User: What surface of the target does this antibody Fv cover? The target is the WSC domain of xylosyltransferase sqv-6 from Caenorhabditis briggsae.

Target: IDQRIGCFLDKKDARVLKEFEYKFPQSNSKSTCRKNCYKAGFLYYGLEFGLECFCGNDVANATEIDSGECRNYKCPGAEDEFCGGFNAVEIFRTD

Starting Fv: VH: QVQLVQSGAEVKKPGASVKVSCKAFGYNFNSYPIHWVRQAPGQGLEWVGWIFRNPDDTNYAQKFQGRVTMTRDTSISTAYMELSRLRSDDTAVYYCARFSPSGIDEGIWGQGTMVTVSS VL: DIQMTQSPSSVSASVGDRVTIACRASESVSVIVNWYQQRPGKAPQLLIYAANRLQSGVPSRFSGSGSGTDFTLTINSLQPEDFATYYCQQYNDYTWTFGGGTKLEIK

Co-folded model of the target and the binder:
Amino acid sequence: IDQRIGCFLDKKDARVLKEFEYKFPQSNSKSTCRKNCYKAGFLYYGLEFGLECFCGNDVANATEIDSGECRNYKCPGAEDEFCGGFNAVEIFRTD
Amino acid sequence: QVQLVQSGAEVKKPGASVKVSCKAFGYNFNSYPIHWVRQAPGQGLEWVGWIFRNPDDTNYAQKFQGRVTMTRDTSISTAYMELSRLRSDDTAVYYCARFSPSGIDEGIWGQGTMVTVSS
Amino acid sequence: DIQMTQSPSSVSASVGDRVTIACRASESVSVIVNWYQQRPGKAPQLLIYAANRLQSGVPSRFSGSGSGTDFTLTINSLQPEDFATYYCQQYNDYTWTFGGGTKLEIK
């Protein structure tokens, strides 16, 4: 069950979720990213650019954008899911 | 139906500039960067850079830094690559491309634009 | 800049042969590598992504392997339409680098 926060503008030098990054070029999915961020102790996980997984504890000062901007790259680990967009992170709670 | 269509061939003299266009069809142009790749005759592929937003959201290969400017006009779904101070070794076919890092959405390339630089 | 060194630069082979093409990255790129096929006068077409994942519509005689720095494209039982030039490409960290290419010619 996804506890979605929203789709947010993001940028390499100013990440919304800035505590940790995983790259899963073959397996990224909601489940993969959630499990890794949860095990690492983070409150939120974020999917971006298909293969990117970000973890963090704070979404403050993030600029929310249209949800369609986060549905531009399919997840390599689950072809029926989207893993964000370009400079567009979709954020969920880990729990 | 997703398609990238490029402007026609150009013949230029050394020292001039060229501006190649790439018009997108069938997808939300604004949500994806456009990459540019060139290929000199008989040679391999060479990445030039990408543009996502004007002018602050570009990334140019080191070789082209200072000579290339990429722009886009979202009202007509068109990306542009301008290369200045042309020299004979800039003679190449220039491709635009949309990239998907997961590969699941097909990579889309334009048909290419031949730019010839000769005295 | 990550360099991609591709070998051989050309291969002469017959229909039905097995061909292997190698690509080496100057530093680790995990599995963030594509393979492209290019016919003369045409734009490149994606064959393999993420080192070993077949693009939709690509025949199963194509396969990719490798991770880190060493990558291989294998074509089993060559068909006439496979005579083309092949390129590896890394796409780590929002930059692209192509290998020098391998021209596959009919013997």
């Amino acid at each position: 069950i996804d506890q979605r926060i929203g789709c947010f503008l993001d940028k390499k030098d100013a990440r919304v979720l800035k505590e940790f990054e995983y790259k899963f070029p073959q397996s990224n999915s909601k489940s993969t990213c959630r499990k890794n961020c949860y095990k690492a102790g983070f409150l939120y996980y974020g999917l971006e650019f298909g293969l990117e997984c970000f973890c963090g504890n704070d979404v403050a000062n993030a600029t929310e954008i249209d949800s369609g901007e986060c549905r531009n790259y399919k997840c390599p680990g689950a072809e029926d899911e989207f893993c964000g967009g370009f400079n567009a992170v979709e954020i969920f709670r880990t729990d | 139906q997703v398609q990238l269509v490029q402007s026609g061939a150009e013949v230029k003299k050394p020292g001039a500039s060229v501006k190649v266009s790439c018009k997108a069809f069938g997808y939300n142009f604004n949500s994806y960067p456009i990459h540019w790749v060139r290929q000199a005759p008989g040679q391999g592929l060479e990445w030039v850079g990408w543009i996502f937003r004007n002018p602050d959201d570009t990334n140019y290969a080191q070789k082209f830094q200072g000579r290339v400017t990429m722009t886009r006009d979202t009202s007509i779904s068109t990306a542009y690559m301008e290369l200045s101070r042309l020299r004979s070794d800039d003679t190449a076919v220039y491709y635009c491309a949309r990239f998907s890092p997961s590969g699941i959405d097909e990579g889309i390339w334009g048909q290419g634009t031949m730019v010839t630089v000769s005295s | 800049d990550i360099q991609m060194t591709q070998s051989p630069s050309s291969v002469s082979a017959s229909v039905g042969d097995r061909v292997t093409i190698a690509c080496r990255a100057s530093e680790s790129v995990s599995v963030i590598v594509n393979w492209y096929q290019q016919r003369p006068g045409k734009a490149p077409q994606l064959l393999i992504y993420a080192a070993n994942r077949l693009q939709s519509g690509v025949p199963s005689r194509f396969s990719g392997s490798g991770s880190g720095t060493d990558f291989t494209l294998t074509i089993n039982s060559l068909q006439p339409e496979d005579f083309a030039t092949y390129y590896c490409q890394q796409y780590n960290d929002y930059t692209w680098t192509f290998g020098g290419g391998t021209k596959l010619e009919i013997k």

Advisor: Mostly loops, including Pro25, Gln26, Phe49, Asn72 to Pro76, and Phe86. Binder residues carry VH or VL here; unlabelled ones are the target's. Numbering is sequential along each chain. Every structure, gain, loss and tie described is computed rather than measured.

User: What does VL I32V do in round one?

Advisor: VL Ile32 rests against Pro25. With valine, the modelled interface deteriorates, so the start remains the parent, the best design so far. Valine only grazes the proline, suggesting that isoleucine's extra carbon provides useful reach.

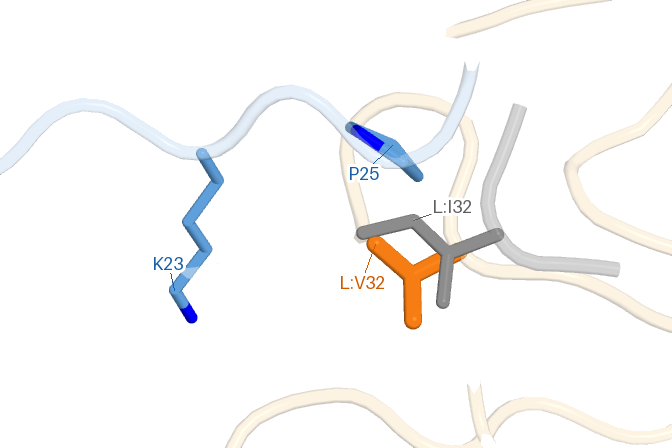
VL I32V beside Lys23 and Pro25, with the old side chain gray, the new one orange and target residues blue. These views use one predicted model apiece and draw its polar contacts as dashes; the text goes by what most predictions agree on, which may be fewer bonds.

User: And VH P101V with VL R53N?

Advisor: VH Pro101 contacts Phe49 and Tyr73; VL Arg53 lies against Gln26 and hydrogen-bonds to its backbone. Predicted affinity is about the same, and the parent stays. Valine keeps both aromatic contacts, while asparagine scarcely reaches Gln26. New packing elsewhere may compensate.

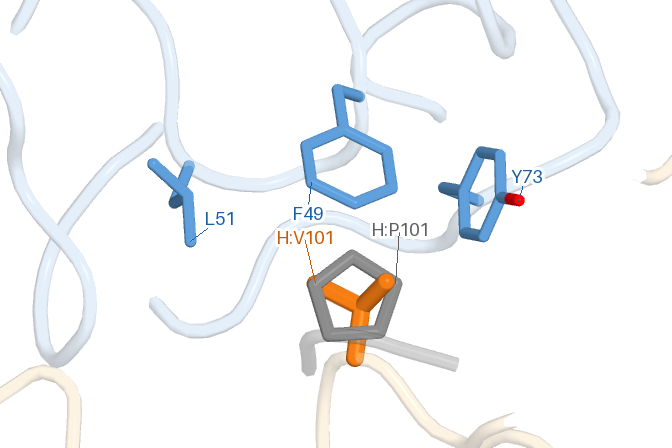
VH P101V with target Phe49, Leu51 and Tyr73.

User: What about VL N52T?

Advisor: VL Asn52 hydrogen-bonds to Gln26. The mutation ties in the prediction and is not kept. Threonine makes that bond too, so either small polar residue seems adequate.

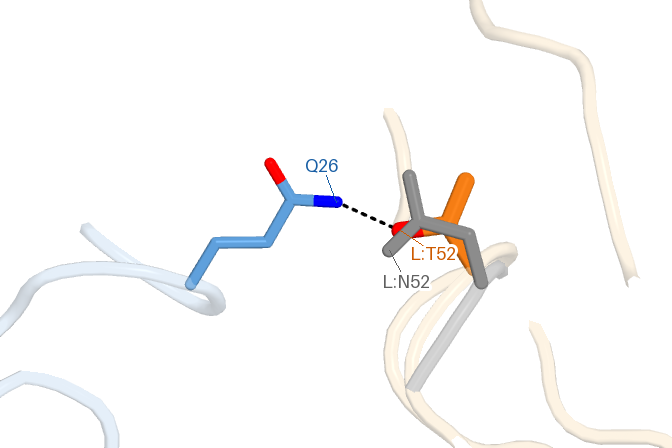
VL N52T beside target Gln26.

User: How does VH S102T fare?

Advisor: VH Ser102 touches Pro76 and hydrogen-bonds to the Lys74 backbone. The modelled interface improves, making this the parent. Threonine loses the bond but contacts Gly50 as well as Pro76; its added methyl probably fills space worth more than the bond.

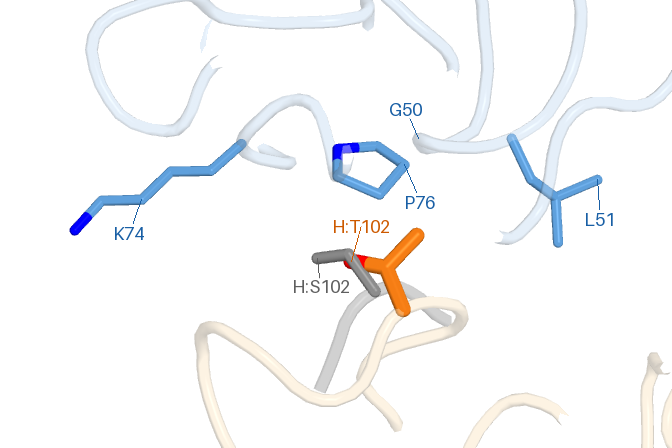
VH S102T among target Gly50, Leu51, Lys74 and Pro76.

User: What of VH D57N with VL V31S/R53K?

Advisor: VH Asp57 hydrogen-bonds to Asn87, VL Val31 contacts Pro25 and Gln26, and VL Arg53 holds Gln26. The prediction is level, so the parent stands. Asparagine and serine make only faint contact, and lysine touches Gln26 without the backbone bond. Gains elsewhere, including VH Phe52 against Asn87, may offset this.

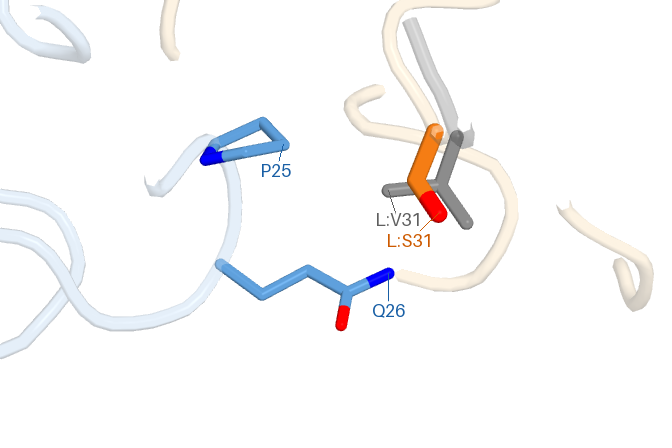
VL V31S beside target Pro25 and Gln26.

User: And VL R53K alone?

Advisor: The arginine both touches Gln26 and bonds to its backbone. Predicted affinity hardly moves, and the parent is unchanged. Lysine retains only the packing, suggesting the bond is dispensable.

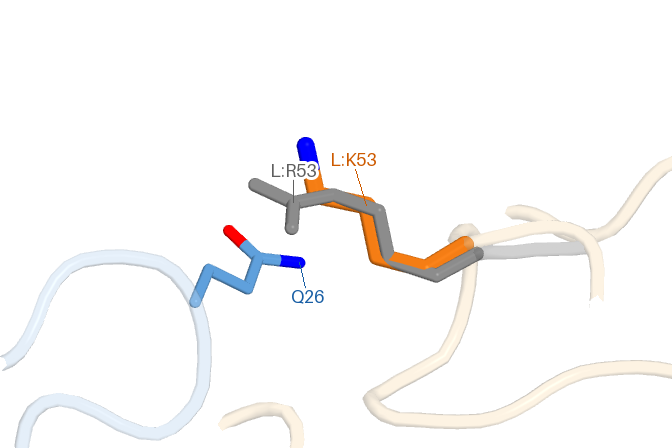
VL R53K beside target Gln26.

User: What happens with VH D57N/F99L and VL V31S?

Advisor: VH Asp57 bonds to Asn87, VH Phe99 now just brushes Phe49 and Tyr73, and VL Val31 meets Pro25 and Gln26. This variant comes out slightly ahead in the prediction, and all three mutations carry forward. Asparagine keeps the bond, serine loosens its contacts, and leucine has no steady target partner. VL Tyr91 gains Leu51 and VL Trp96 gains Phe49, so the smaller leucine may let neighbours settle closer, though its effect is not isolated.

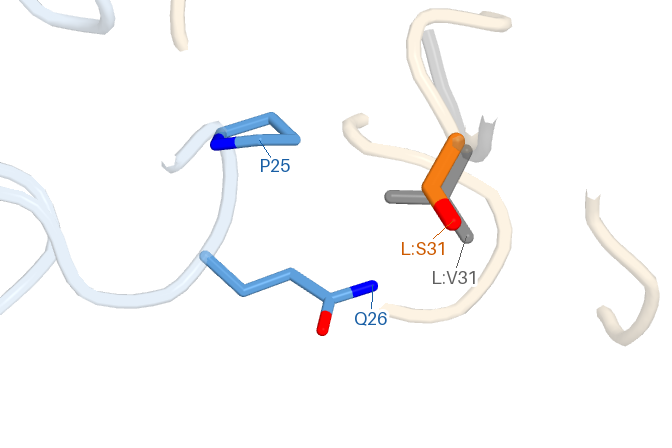
VL V31S with target Pro25 and Gln26.

User: How about VH Y32S/P33I/I104K?

Advisor: VH Tyr32 lies against Asn72 and Tyr73, hydrogen-bonding to Asn72. VH Pro33 meets Phe86, and VH Ile104 spans Lys74, Pro76 and Glu79. Predicted affinity is far lower, and the parent stays. Serine nearly loses both partners, isoleucine contacts Phe49 and Phe86, and lysine forms a salt bridge with Glu79 but leaves Pro76. Losing the tyrosine ring is a plausible cost, but any of the three could contribute.

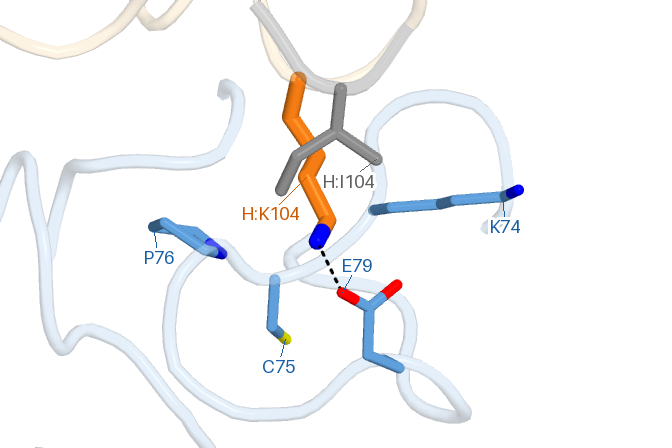
VH I104K with target Lys74, Cys75, Pro76 and Glu79.

User: What does VH N57D do?

Advisor: VH Asn57 hydrogen-bonds to Asn87. The modelled interface is about as good, and asparagine stays. Aspartate only skims Lys11 and Asn87, so that bond seems to matter little.

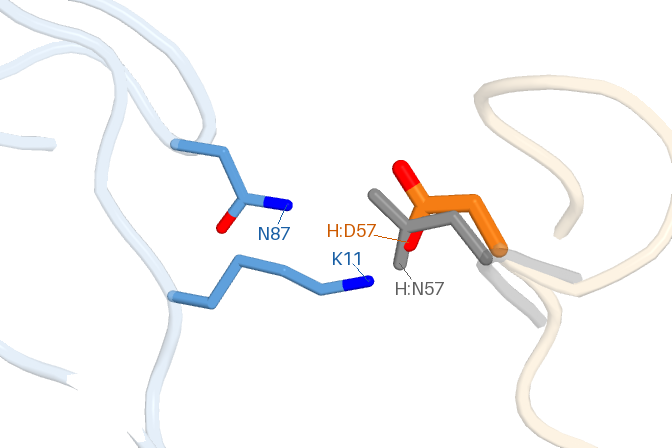
VH N57D near target Lys11 and Asn87.

User: And VH F52Y with VL S31V/Y94N?

Advisor: VH Phe52 contacts Phe86, and VL Ser31 brushes Pro25 and Gln26. VL Tyr94 nestles against Lys12, Phe49 and Glu52, hydrogen-bonding to Arg15 and Glu52. The set is predicted to destabilize the complex greatly and is dropped. VH Tyr52 adds Asn87 and VL Val31 regains its packing, but VL Asn94 keeps only Phe49. Asparagine is probably too short to sustain that network, although this round cannot separate the mutations.

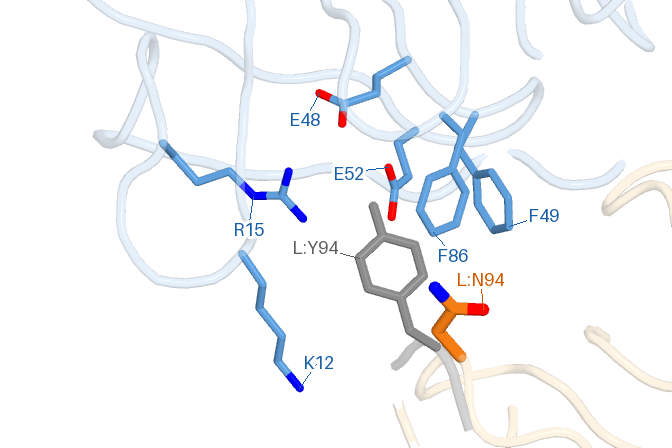
VL Y94N among target Lys12, Arg15, Glu48, Phe49, Glu52 and Phe86.

User: What about VH S31A/I104N with VL S31D?

Advisor: VH Ser31 hydrogen-bonds to Glu69, VH Ile104 covers Lys74, Pro76 and Glu79, and VL Ser31 grazes Pro25 and Gln26. The variant falls slightly behind in the prediction, leaving the parent in place. Alanine loses the Glu69 bond, and aspartate stays peripheral. Asparagine bonds to the Lys74 and Cys75 backbones but loses Pro76. The new bonds may not repay those losses.

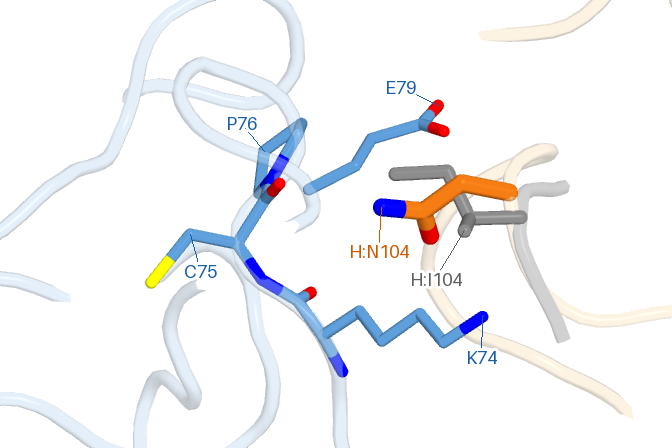
VH I104N with target Lys74, Cys75, Pro76 and Glu79.

User: How does VL N52T do on this parent?

Advisor: VL Asn52 still bonds to Gln26. Predicted affinity is essentially unchanged, probably because threonine again supplies the bond. The parent stays.

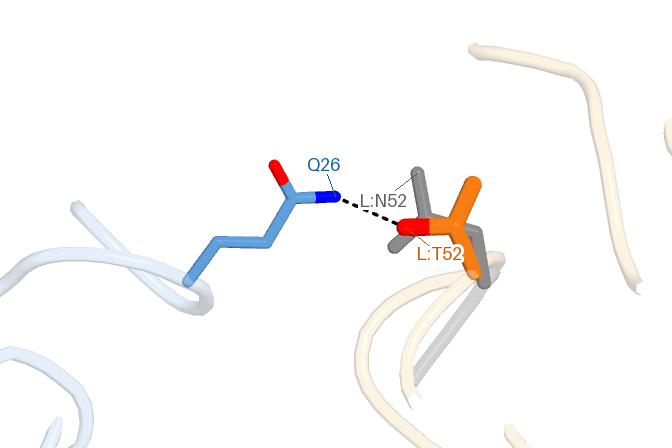
VL N52T next to target Gln26.

User: And VH G107E with VL R53K?

Advisor: VH Gly107 has no steady target contact, while VL Arg53 touches and bonds to Gln26. The pair is predicted to stabilize the complex slightly and joins the parent. Glutamate also stays off the target, and lysine keeps just the packing. Elsewhere, VH Thr102 gains Leu51 and VH Asp105 gains Tyr73. Since VL R53K alone is neutral on an earlier parent, glutamate may act indirectly by shaping CDR-H3.

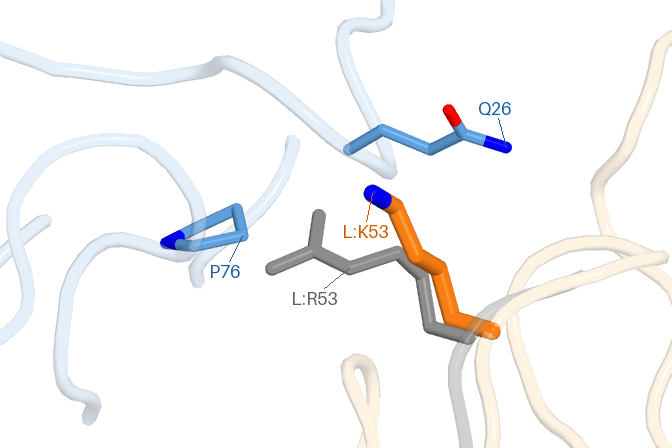
VL R53K with target Gln26 and Pro76.

User: What does VH N54D do?

Advisor: VH Asn54, in CDR-H2, makes no lasting contact with the target. Predicted affinity is slightly higher, and the mutation is kept. Aspartate makes none either; VH Ile104 gains Cys75 while VH Thr102 loses Gly50. These contacts do not explain the gain.

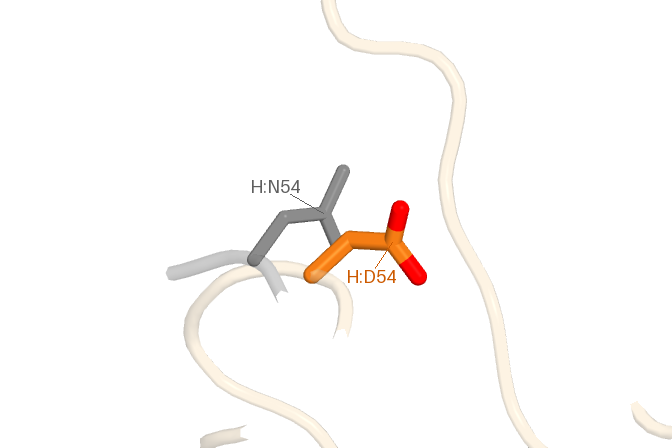
VH N54D, with no target residue close enough to draw.

User: Which design ranks best overall?

Advisor: The one carrying VH N54D/D57N/F99L/S102T/G107E and VL V31S/R53K, far ahead of the start in the prediction and with a confidently modelled interface.

Its sequence: VH: QVQLVQSGAEVKKPGASVKVSCKAFGYNFNSYPIHWVRQAPGQGLEWVGWIFRDPDNTNYAQKFQGRVTMTRDTSISTAYMELSRLRSDDTAVYYCARLSPTGIDEEIWGQGTMVTVSS VL: DIQMTQSPSSVSASVGDRVTIACRASESVSSIVNWYQQRPGKAPQLLIYAANKLQSGVPSRFSGSGSGTDFTLTINSLQPEDFATYYCQQYNDYTWTFGGGTKLEIK

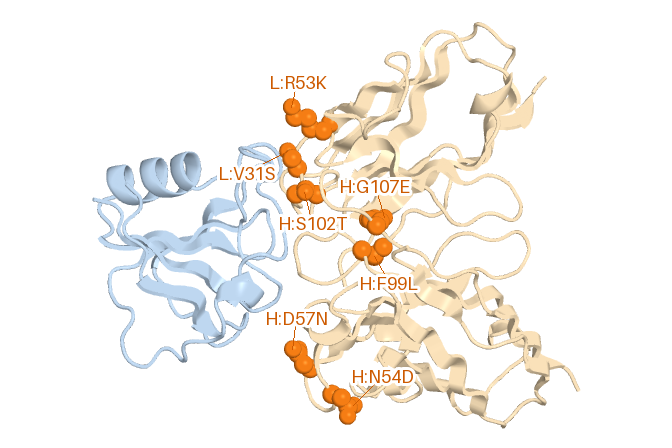
The whole final complex, target pale blue and binder pale orange, with side chains that differ from the start as orange spheres.

User: So what does this target want from a binder?

Advisor: The predictions favor rings and compact branched side chains against its loops: threonine at VH 102 by Pro76, isoleucine at VL 32 on Pro25, and probably isoleucine at VH 104 along Lys74 to Pro76. VH Tyr32 at Asn72 and VL Tyr94 at Arg15 and Glu52 combine packing with hydrogen bonds. VH Pro33, VH Trp50 and VH Phe52 surround Phe86, while VH Pro101 and VL Trp96 meet Phe49.

VL 52, VL 53 and VH 57 tolerate similar polar residues, and acidic ones appear acceptable at VH 54 and VH 107, off the interface. The predictions argue against shortening VL Ile32 and, on the evidence of combined mutations only, against replacing either of those tyrosines with a small polar residue.